A tryptophan on a short stretch of helix, with a phenylalanine beside it and acidic side chains around it, marked this site on the SUKH-4 immunity protein from Micromonosporaceae. The starting design was a 66-residue minibinder that met the site with two helices. All structures and binding effects described here were computed, and would need to be confirmed by experiment.

Target sequence: MSSLTKLDGWESLSPELREQLATVDLPESLRLDEYDIFLLGPDLILRNDMLRFGYATAGLSGEFCLDLDTGAVLIIDENPPPTFVNSSLELFARSLHLVAGLAPAIVGGDPDRWEDAKAEMRQVIEEWDAPAMIEDNYWEFISWEIAAGNYADQSDL

Starting binder, the first baseline: MTKREEDIAEELRFLAKYGDIASFAARKYGESTDPEVREEYLRRLLDALISIIKGTIRFMQRYGLQ

Structure prediction before any mutation:
């Protein structure tokens, strides 16, 4: 059951769109240590053919939107152009769950585990959704943040 | 291009992303008169600059610029 159905704005979506979105298994958040990489909601906002459904305050800050024309997920802030995230909302959900499962390695203090998490994340997401790992796209950037230890406790820096 | 040269190019591209973030944040800071907006973009600017400093140190340690 999709967490999207609980957001304000759900009932204003067309029946066809609600049917398409009702089964997507989005988590309510992806938090790596203190860093909010994804937060669901708070509202669904449909403008033109872009459906805003979440946001990030860390990694690449911005709003996650579903482009209804292409099916792609983008992250958008005031600095154009939008950044590509995933080819579909389902692939975005899978990618969030994958990275959440890697969190112990990502937030820990062992650089070898950071590199391993980057390698696994890139391999798996690229296999699912090759565009997501094209240079400068969202998950490709996040994978470098992981390898650099940017989500780990670095109090001794 | 060699593997080492490819790795260097990728790491520099990653560092350059923070440069873009910092430049945009500085512009938005200068364009705004709203104290809350200015404080937010100052925070983003400083975070990007810190990431550049950390990344530069890591780059120099890894590739030994002489």
């Amino acid at each position: 059951m999709s967490s999207l159905t609980k957001l304000d704005g759900w009932e204003s979506l067309s029946p066809e769109l609600r049917e398409q979105l009702a089964t997507v298994d989005l988590p309510e958040s992806l938090r790596l240590d203190e860093y909010d990489i994804f937060l669901l909601g708070p509202d669904l906002i449909l403008r033109n053919d872009m459906l805003r459904f979440g946001y990030a305050t860390a990694g690449l800050s911005g709003e996650f939107c579903l482009d209804l024309d292409t099916g792609a997920v983008l992250i958008i802030d005031e600095n154009p152009p939008p950044t590509f995230v995933n080819s579909s909302l389902e692939l975005f959900a899978r990618s969030l769950h994958l990275v959440a499962g890697l969190a112990p390695a990502i937030v820990g203090g062992d650089p070898d585990r950071w590199e391993d998490a980057k390698a696994e994340m890139r391999q798996v997401i690229e296999e699912w959704d090759a565009p997501a790992m094209i240079e400068d796209n969202y998950w490709e950037f996040i994978s470098w943040e992981i390898a650099a230890g940017n989500y780990a406790d670095q109090s001794d820096l | 291009m060699t593997k080492r040269e490819e790795d260097i190019a990728e790491e520099l591209r990653f560092l350059a992303k923070y440069g873009d973030i910092a430049s945009f944040a500085a512009r938005k800071y200068g364009e705004s008169t709203d104290p809350e907006v200015r404080e937010e973009y100052l925070r983003r600017l400083l975070d990007a600059l810190i990431s550049i400093i950390k990344g530069t140190i890591r780059f120099m340690q890894r590739y030994g610029l002489q």

## Mutant 1: Glu11Val

Glu11, in the binder's first helix, only grazed the target's Trp144. Predicted affinity decreased when it became valine, and the binder could no longer be placed reliably. So slight a contact did not explain the loss, although valine's poor fit to helices may have contributed.

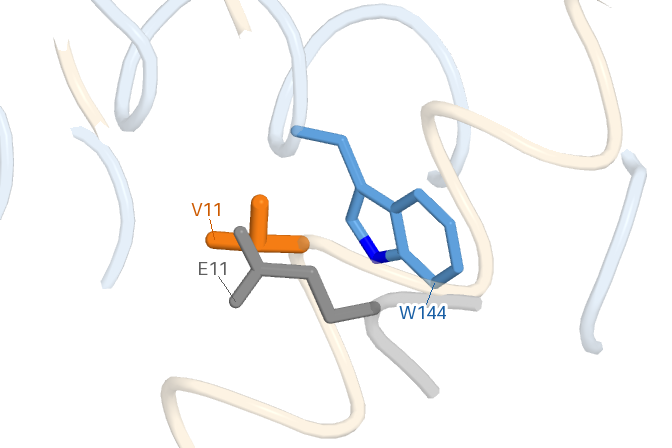
Glu11Val beside target Trp144, with the old side chain gray, the new one orange and target residues blue, as in all close-ups. Dashes in these pictures mark polar contacts in a single prediction; some don't hold up in repeat predictions, and the text doesn't count them.

## Mutant 2: Phe14Gln

Glutamine replaced the binder's Phe14, which nestled among target Phe141, Trp144, Glu145 and Ala148. The modelled interaction got weaker, with no dependable binding arrangement. A flexible amide probably covered this largely nonpolar patch less well than a flat ring.

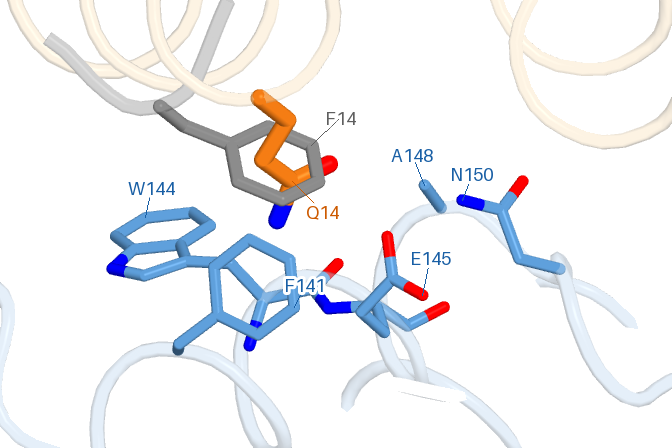
Phe14Gln among target Phe141, Trp144, Glu145 and Ala148.

## Mutant 3: Tyr41Arg

On the binder's second helix, Tyr41 formed a hydrogen bond with Glu78 in a target loop. Arginine in its place was expected to hurt. Its charge could in principle complement the glutamate, but the complex was too uncertain to show such a pairing or explain the loss.

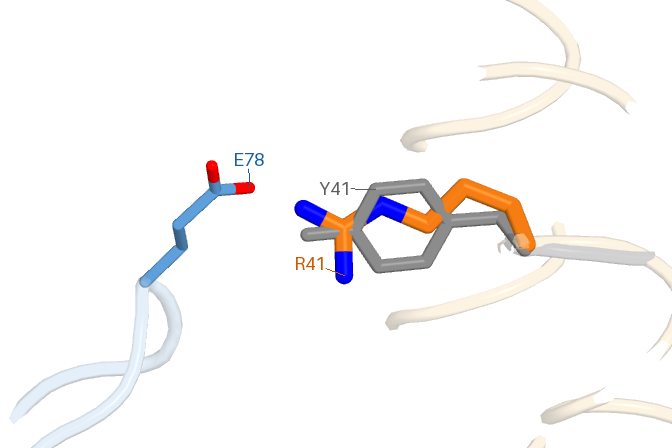
Tyr41Arg near target Glu78, with the mutant overlaid on the baseline pose.

## Mutant 4: Phe14Asp, Lys17Ile, Arg44Val

These replacements removed the binder's Phe14 from the patch around target Trp144, its Lys17 from target Phe141, and its Arg44 from a glancing contact with target Ser61. Together they were predicted to be damaging, and no clear binding mode emerged. Aspartate facing target Glu145 was a plausible cause, though the effects could not be separated.

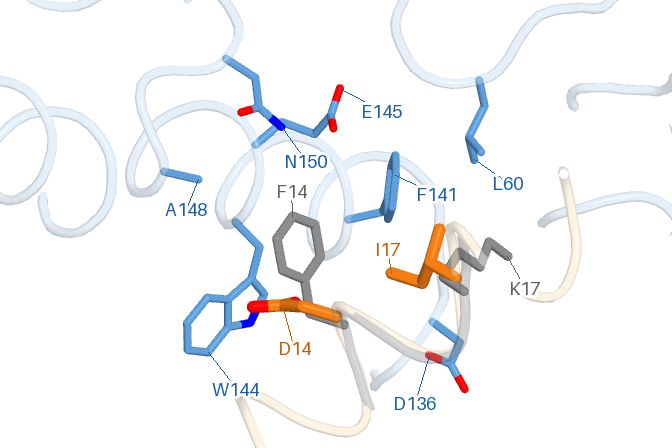
Phe14Asp and Lys17Ile overlaid on the baseline pose, near target Asp136, Phe141, Trp144 and Glu145.

## Mutant 5: Tyr41Ile

Isoleucine took the place of binder Tyr41, the hydrogen-bond partner of target Glu78. Predicted affinity fell and the binder's position became uncertain. A short hydrocarbon side chain could offer the carboxylate no hydrogen bond, which may have been part of the cost.

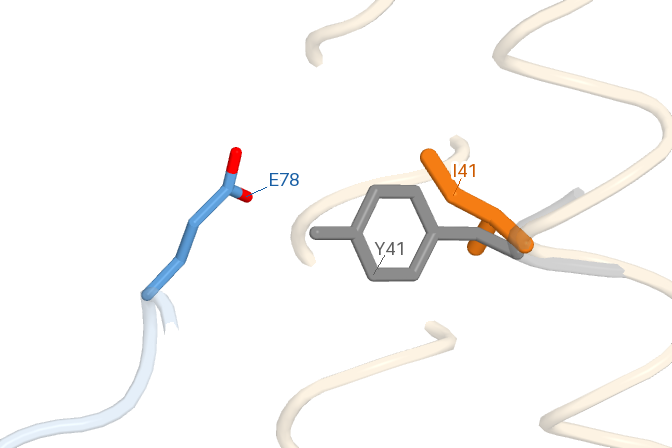
Tyr41Ile superimposed on the baseline pose beside target Glu78.

## Mutant 6: Asp20Gln, Tyr41Lys, Arg58Glu

Of the binder residues replaced here, Asp20 had no steady partner, Tyr41 bonded to target Glu78, and Arg58 formed a salt bridge with target Glu115 while touching Ala148. The combination weakened the modelled interaction and left its geometry unresolved. Reversing the charge at position 58 may have turned attraction into repulsion, but that replacement was not tested alone.

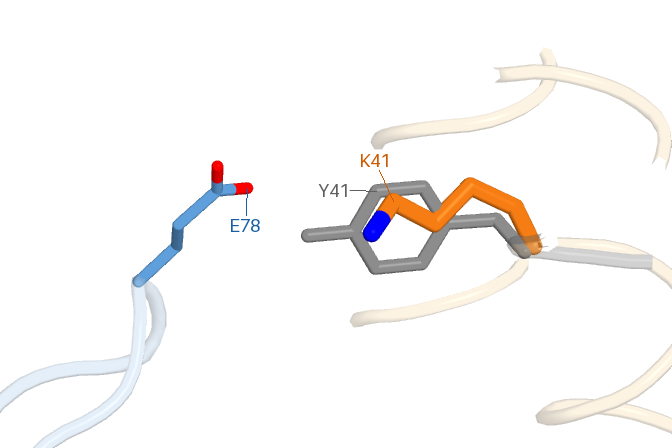
Tyr41Lys near target Glu78, laid onto the baseline pose.

## Mutant 7: Phe24Gln

The binder's Phe24, in the first helix, lay against target Glu78 and Asn79. With glutamine there, predicted affinity was essentially unchanged. The amide formed a hydrogen bond to target Asn79, suggesting that a polar contact could make up for lost ring packing at this polar loop. The replacement was not carried forward.

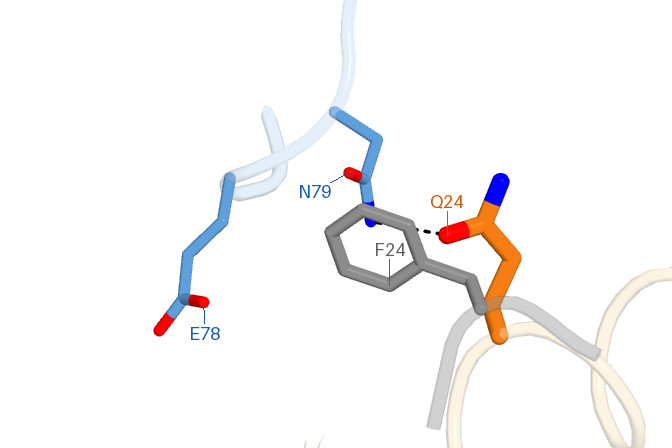
Phe24Gln beside target Glu78 and Asn79.

## Mutant 8: Glu10Arg

This replacement reversed the charge of binder Glu10, which rested against target Trp144. It was predicted to be damaging, and gave no trustworthy complex from which to read a cause. Adding positive charge evidently did not guarantee a modelled gain, even against an acidic target.

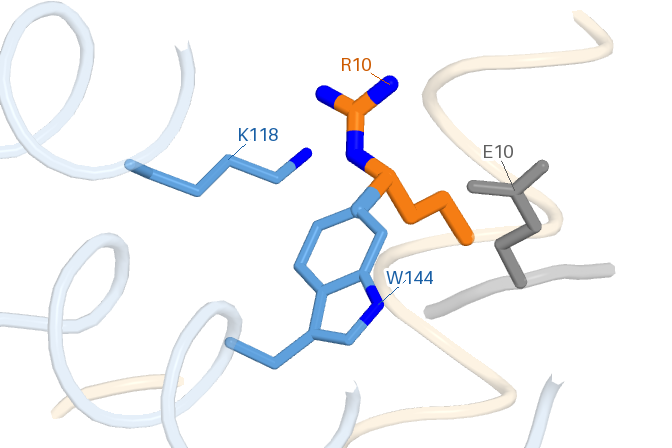
Glu10Arg with target Lys118 and Trp144.

## Mutant 9: Lys17Phe

Phenylalanine replaced binder Lys17, whose side chain lay against target Phe141. The modelled interaction became weaker, and the binder found no well-defined position. Lysine may have suited the spot because its slender hydrocarbon stem could touch the ring while its charged tip stayed near acidic surface.

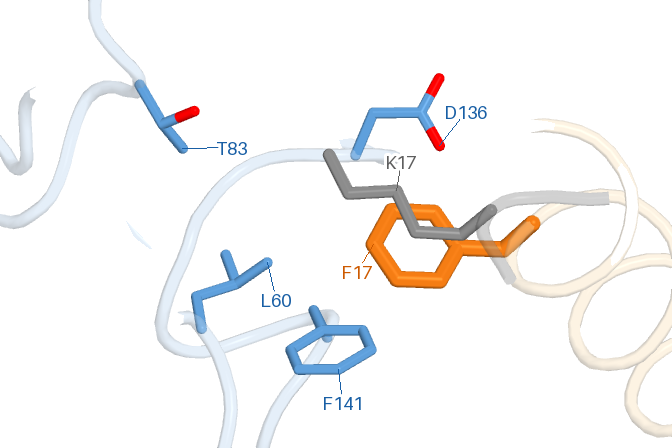
Lys17Phe among target Leu60, Thr83, Asp136 and Phe141.

## Mutant 10: Phe14Asp

Aspartate alone now replaced binder Phe14, the ring contacting target Phe141, Trp144, Glu145 and Ala148. Predicted affinity decreased, with no reliable placement. Lost packing and a carboxylate near target Glu145 were the likely reasons. The starting design remained the baseline.

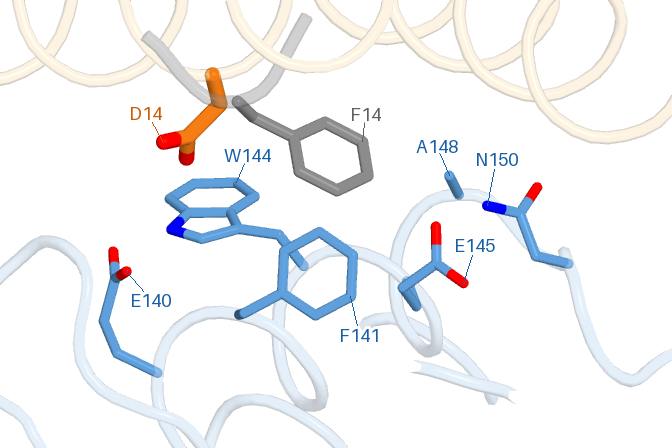
Phe14Asp facing target Glu140, Phe141, Trp144 and Glu145.

## Mutant 11: Tyr18Lys

Tyr18, in the binder's first helix, touched target Phe141 and formed hydrogen bonds with target Glu145 and Asn150. With lysine there, the modelled interaction got stronger. Lys18 kept the contact with Phe141 and made a salt bridge to Glu145, while binder Ser51 gained a hydrogen bond to target Asn150. Lysine apparently served both the aromatic and the acidic neighbor. This mutant became the baseline.

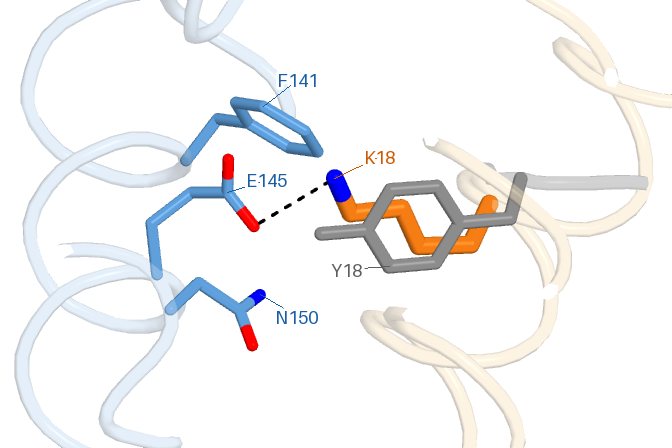
Tyr18Lys with target Phe141, Glu145 and Asn150.

## Mutant 12: Glu10Asp, Ile21Glu, Arg62Glu

In the new baseline, binder Glu10 touched target Trp144, binder Ile21 touched target Phe141, and binder Arg62 paired with target Glu115. Replacing all three lowered predicted affinity sharply and left no credible docked structure. Shorter reach at position 10, a charge against the ring at 21 and repulsion at 62 could each have contributed.

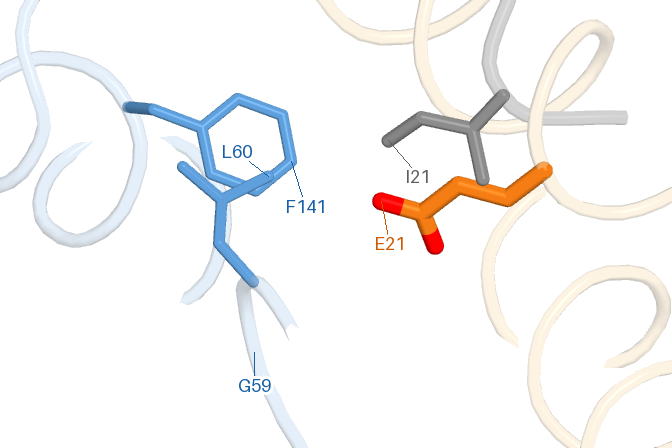
Ile21Glu near target Gly59, Leu60 and Phe141.

## Mutant 13: Lys17Asn

Asparagine replaced binder Lys17, which leaned on target Phe141. This was expected to hurt badly, and the new contacts could not be established. Short and neutral, asparagine probably supplied neither lysine's reach nor its charge, and it also tends to destabilize helices.

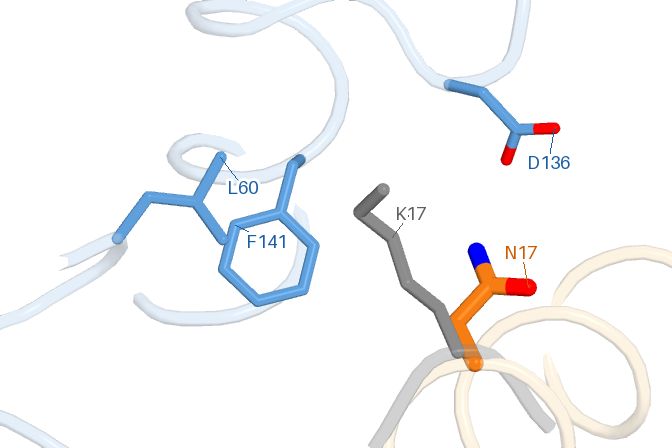
Lys17Asn overlaid on the baseline pose with target Leu60, Asp136 and Phe141.

## Mutant 14: Tyr41Arg

Arginine again replaced binder Tyr41, still hydrogen-bonded to target Glu78, now in the baseline carrying Lys18. Predicted affinity increased, and the replacement was carried forward.

Arg41 formed a salt bridge with target Glu78. Binder Ser51 gained a hydrogen bond to target Glu145, and binder Arg58 gained a salt bridge to target Glu115 and a hydrogen bond to the Ala147 backbone. Binder Arg43 and Arg44 lost their respective links to the target's Thr57 backbone and Asp77. Because the same replacement had been predicted to hurt in the starting design, its value appeared to depend on Lys18, perhaps because that residue seated the binder so that arginine could pair usefully.

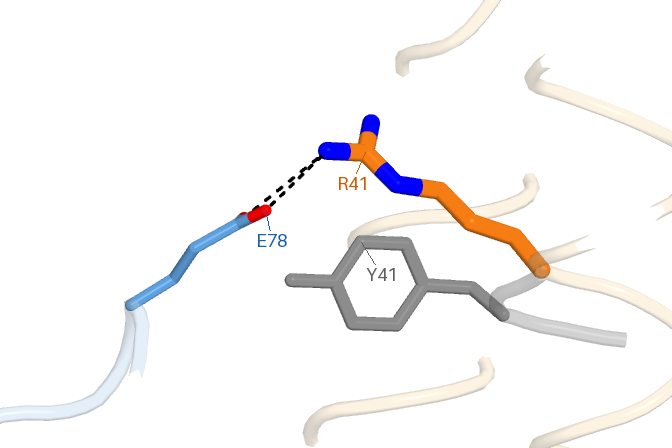
Tyr41Arg beside target Glu78.

## Mutant 15: Lys17Tyr

By now, binder Lys17 contacted target Leu60, Asp136 and Phe141. Tyrosine in its place was predicted to be severely damaging, and the binding geometry became indeterminate. Along with the phenylalanine and asparagine results, this suggested a need for a long, flexible, positive side chain between the target's ring and carboxylate.

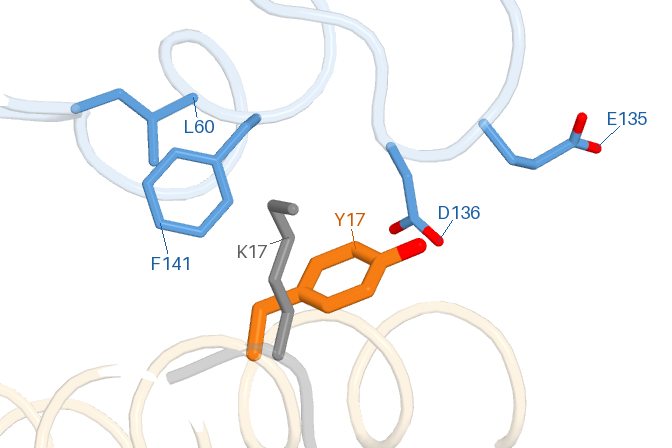
Lys17Tyr laid onto the baseline pose among target Leu60, Glu135, Asp136 and Phe141.

## Mutant 16: Glu11Tyr, Phe14His, Tyr63Met

Before these replacements, binder Glu11 touched target Trp144, binder Phe14 sat among target Phe141, Trp144, Glu145 and Ala148, and binder Tyr63 had no lasting target contact. The set was predicted to be advantageous and became the baseline.

Tyr11 covered target Trp144 and Ala148. His14 gave up Ala148 but kept the other contacts of the old ring and added a hydrogen bond to target Glu145. Met63 still had no steady partner. Binder Asp7 came against target Trp144, although it also approached the like charge of target Glu115, as binder Glu10 did with target Glu140. The bonds that binder Ser51 and Arg58 had gained in mutant 14 disappeared. Broader coverage of the tryptophan and a polar ring at position 14 plausibly outweighed these costs, but no single replacement could be credited.

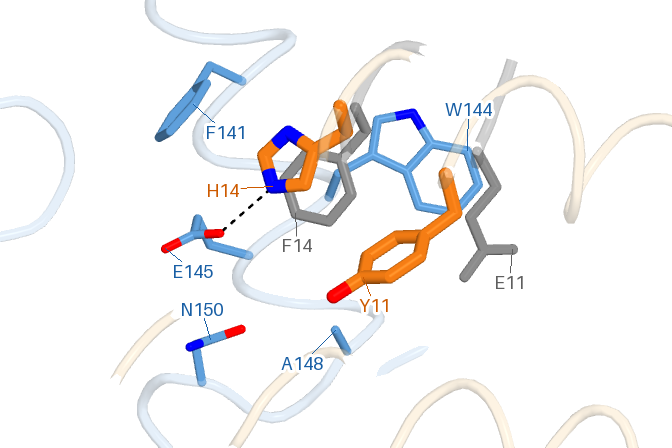
Phe14His and Glu11Tyr with target Phe141, Trp144, Glu145 and Ala148.

## Mutant 17: Tyr11Glu, His14Phe, Arg41Tyr

Three binder positions returned to their starting residues: Tyr11 had covered target Trp144 and Ala148, His14 had touched the target's aromatic pair and bonded to its Glu145, and Arg41 had paired with target Glu78. The modelled interaction got much weaker, so the baseline stood.

Glu11 and Phe14 still met target Trp144, but neither reached Ala148, position 14 lost its hydrogen bond, and Tyr41 scarcely reached target Glu78. Binder Asp7 moved away from target Trp144 and Glu115, and binder Lys17 from target Asp136. Binder Arg43 and Arg44 recovered their earlier links, and binder Lys54 touched target Gln154, without making up the difference. Since Lys18 and Met63 remained, the result supported the three reverted positions as a group.

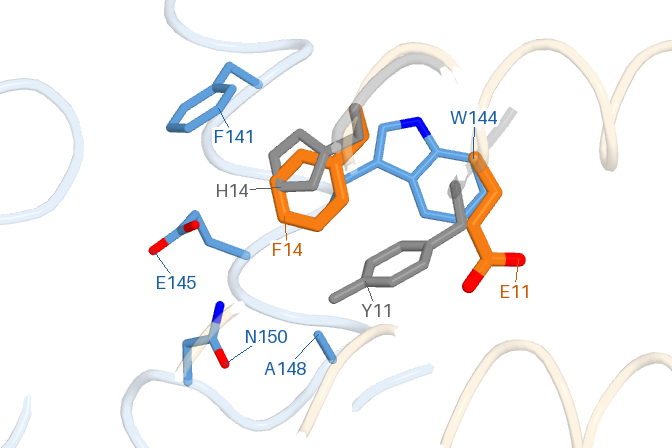
His14Phe and Tyr11Glu with target Phe141, Trp144, Glu145 and Ala148.

## The resulting design and the site's preferences

The best design was mutant 16, which carried Glu11Tyr, Phe14His, Tyr18Lys, Tyr41Arg and Tyr63Met. Its predicted affinity was far higher than that of the starting design, and its interface was modelled with confidence.

Final binder sequence: MTKREEDIAEYLRHLAKKGDIASFAARKYGESTDPEVREERLRRLLDALISIIKGTIRFMQRMGLQ

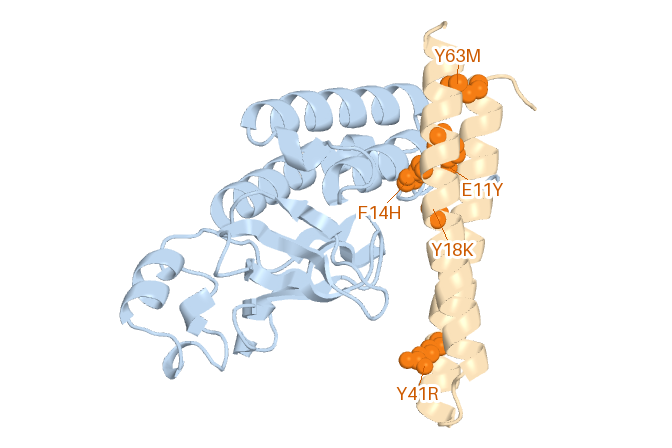
The whole final complex, with the target pale blue, the binder pale orange and side chains that differ from the start as orange spheres.

The predictions favored a first helix that covered the target's Phe141 and Trp144 while pairing with the surrounding acids. On the binder, this meant a ring at position 14, best as histidine alongside Tyr11, and long, positive lysines at 17 and 18. Binder Glu10 and Ile21 added packing, and binder Arg13, never varied, formed salt bridges with target Glu135, Asp136 and Glu140. Binder position 24 accepted either phenylalanine or glutamine.

On the second helix, the favored design presented basic and polar side chains. Binder Arg41 paired with target Glu78, but was expected to help only once Lys18 was present. Binder Ser51 and Lys54 formed hydrogen bonds with target Asn150 and Tyr35, respectively. Binder Arg58 and Arg62 lay against target Trp114 and bonded to the target backbone, with Arg62 also bridging to target Glu115.

The predictions argued against glutamine or aspartate at binder position 14, aromatic residues or asparagine at 17, valine at 11, arginine at 10 and isoleucine at 41. New acidic residues at 21, 58 and 62 also looked worth avoiding, though that evidence came only from combined replacements.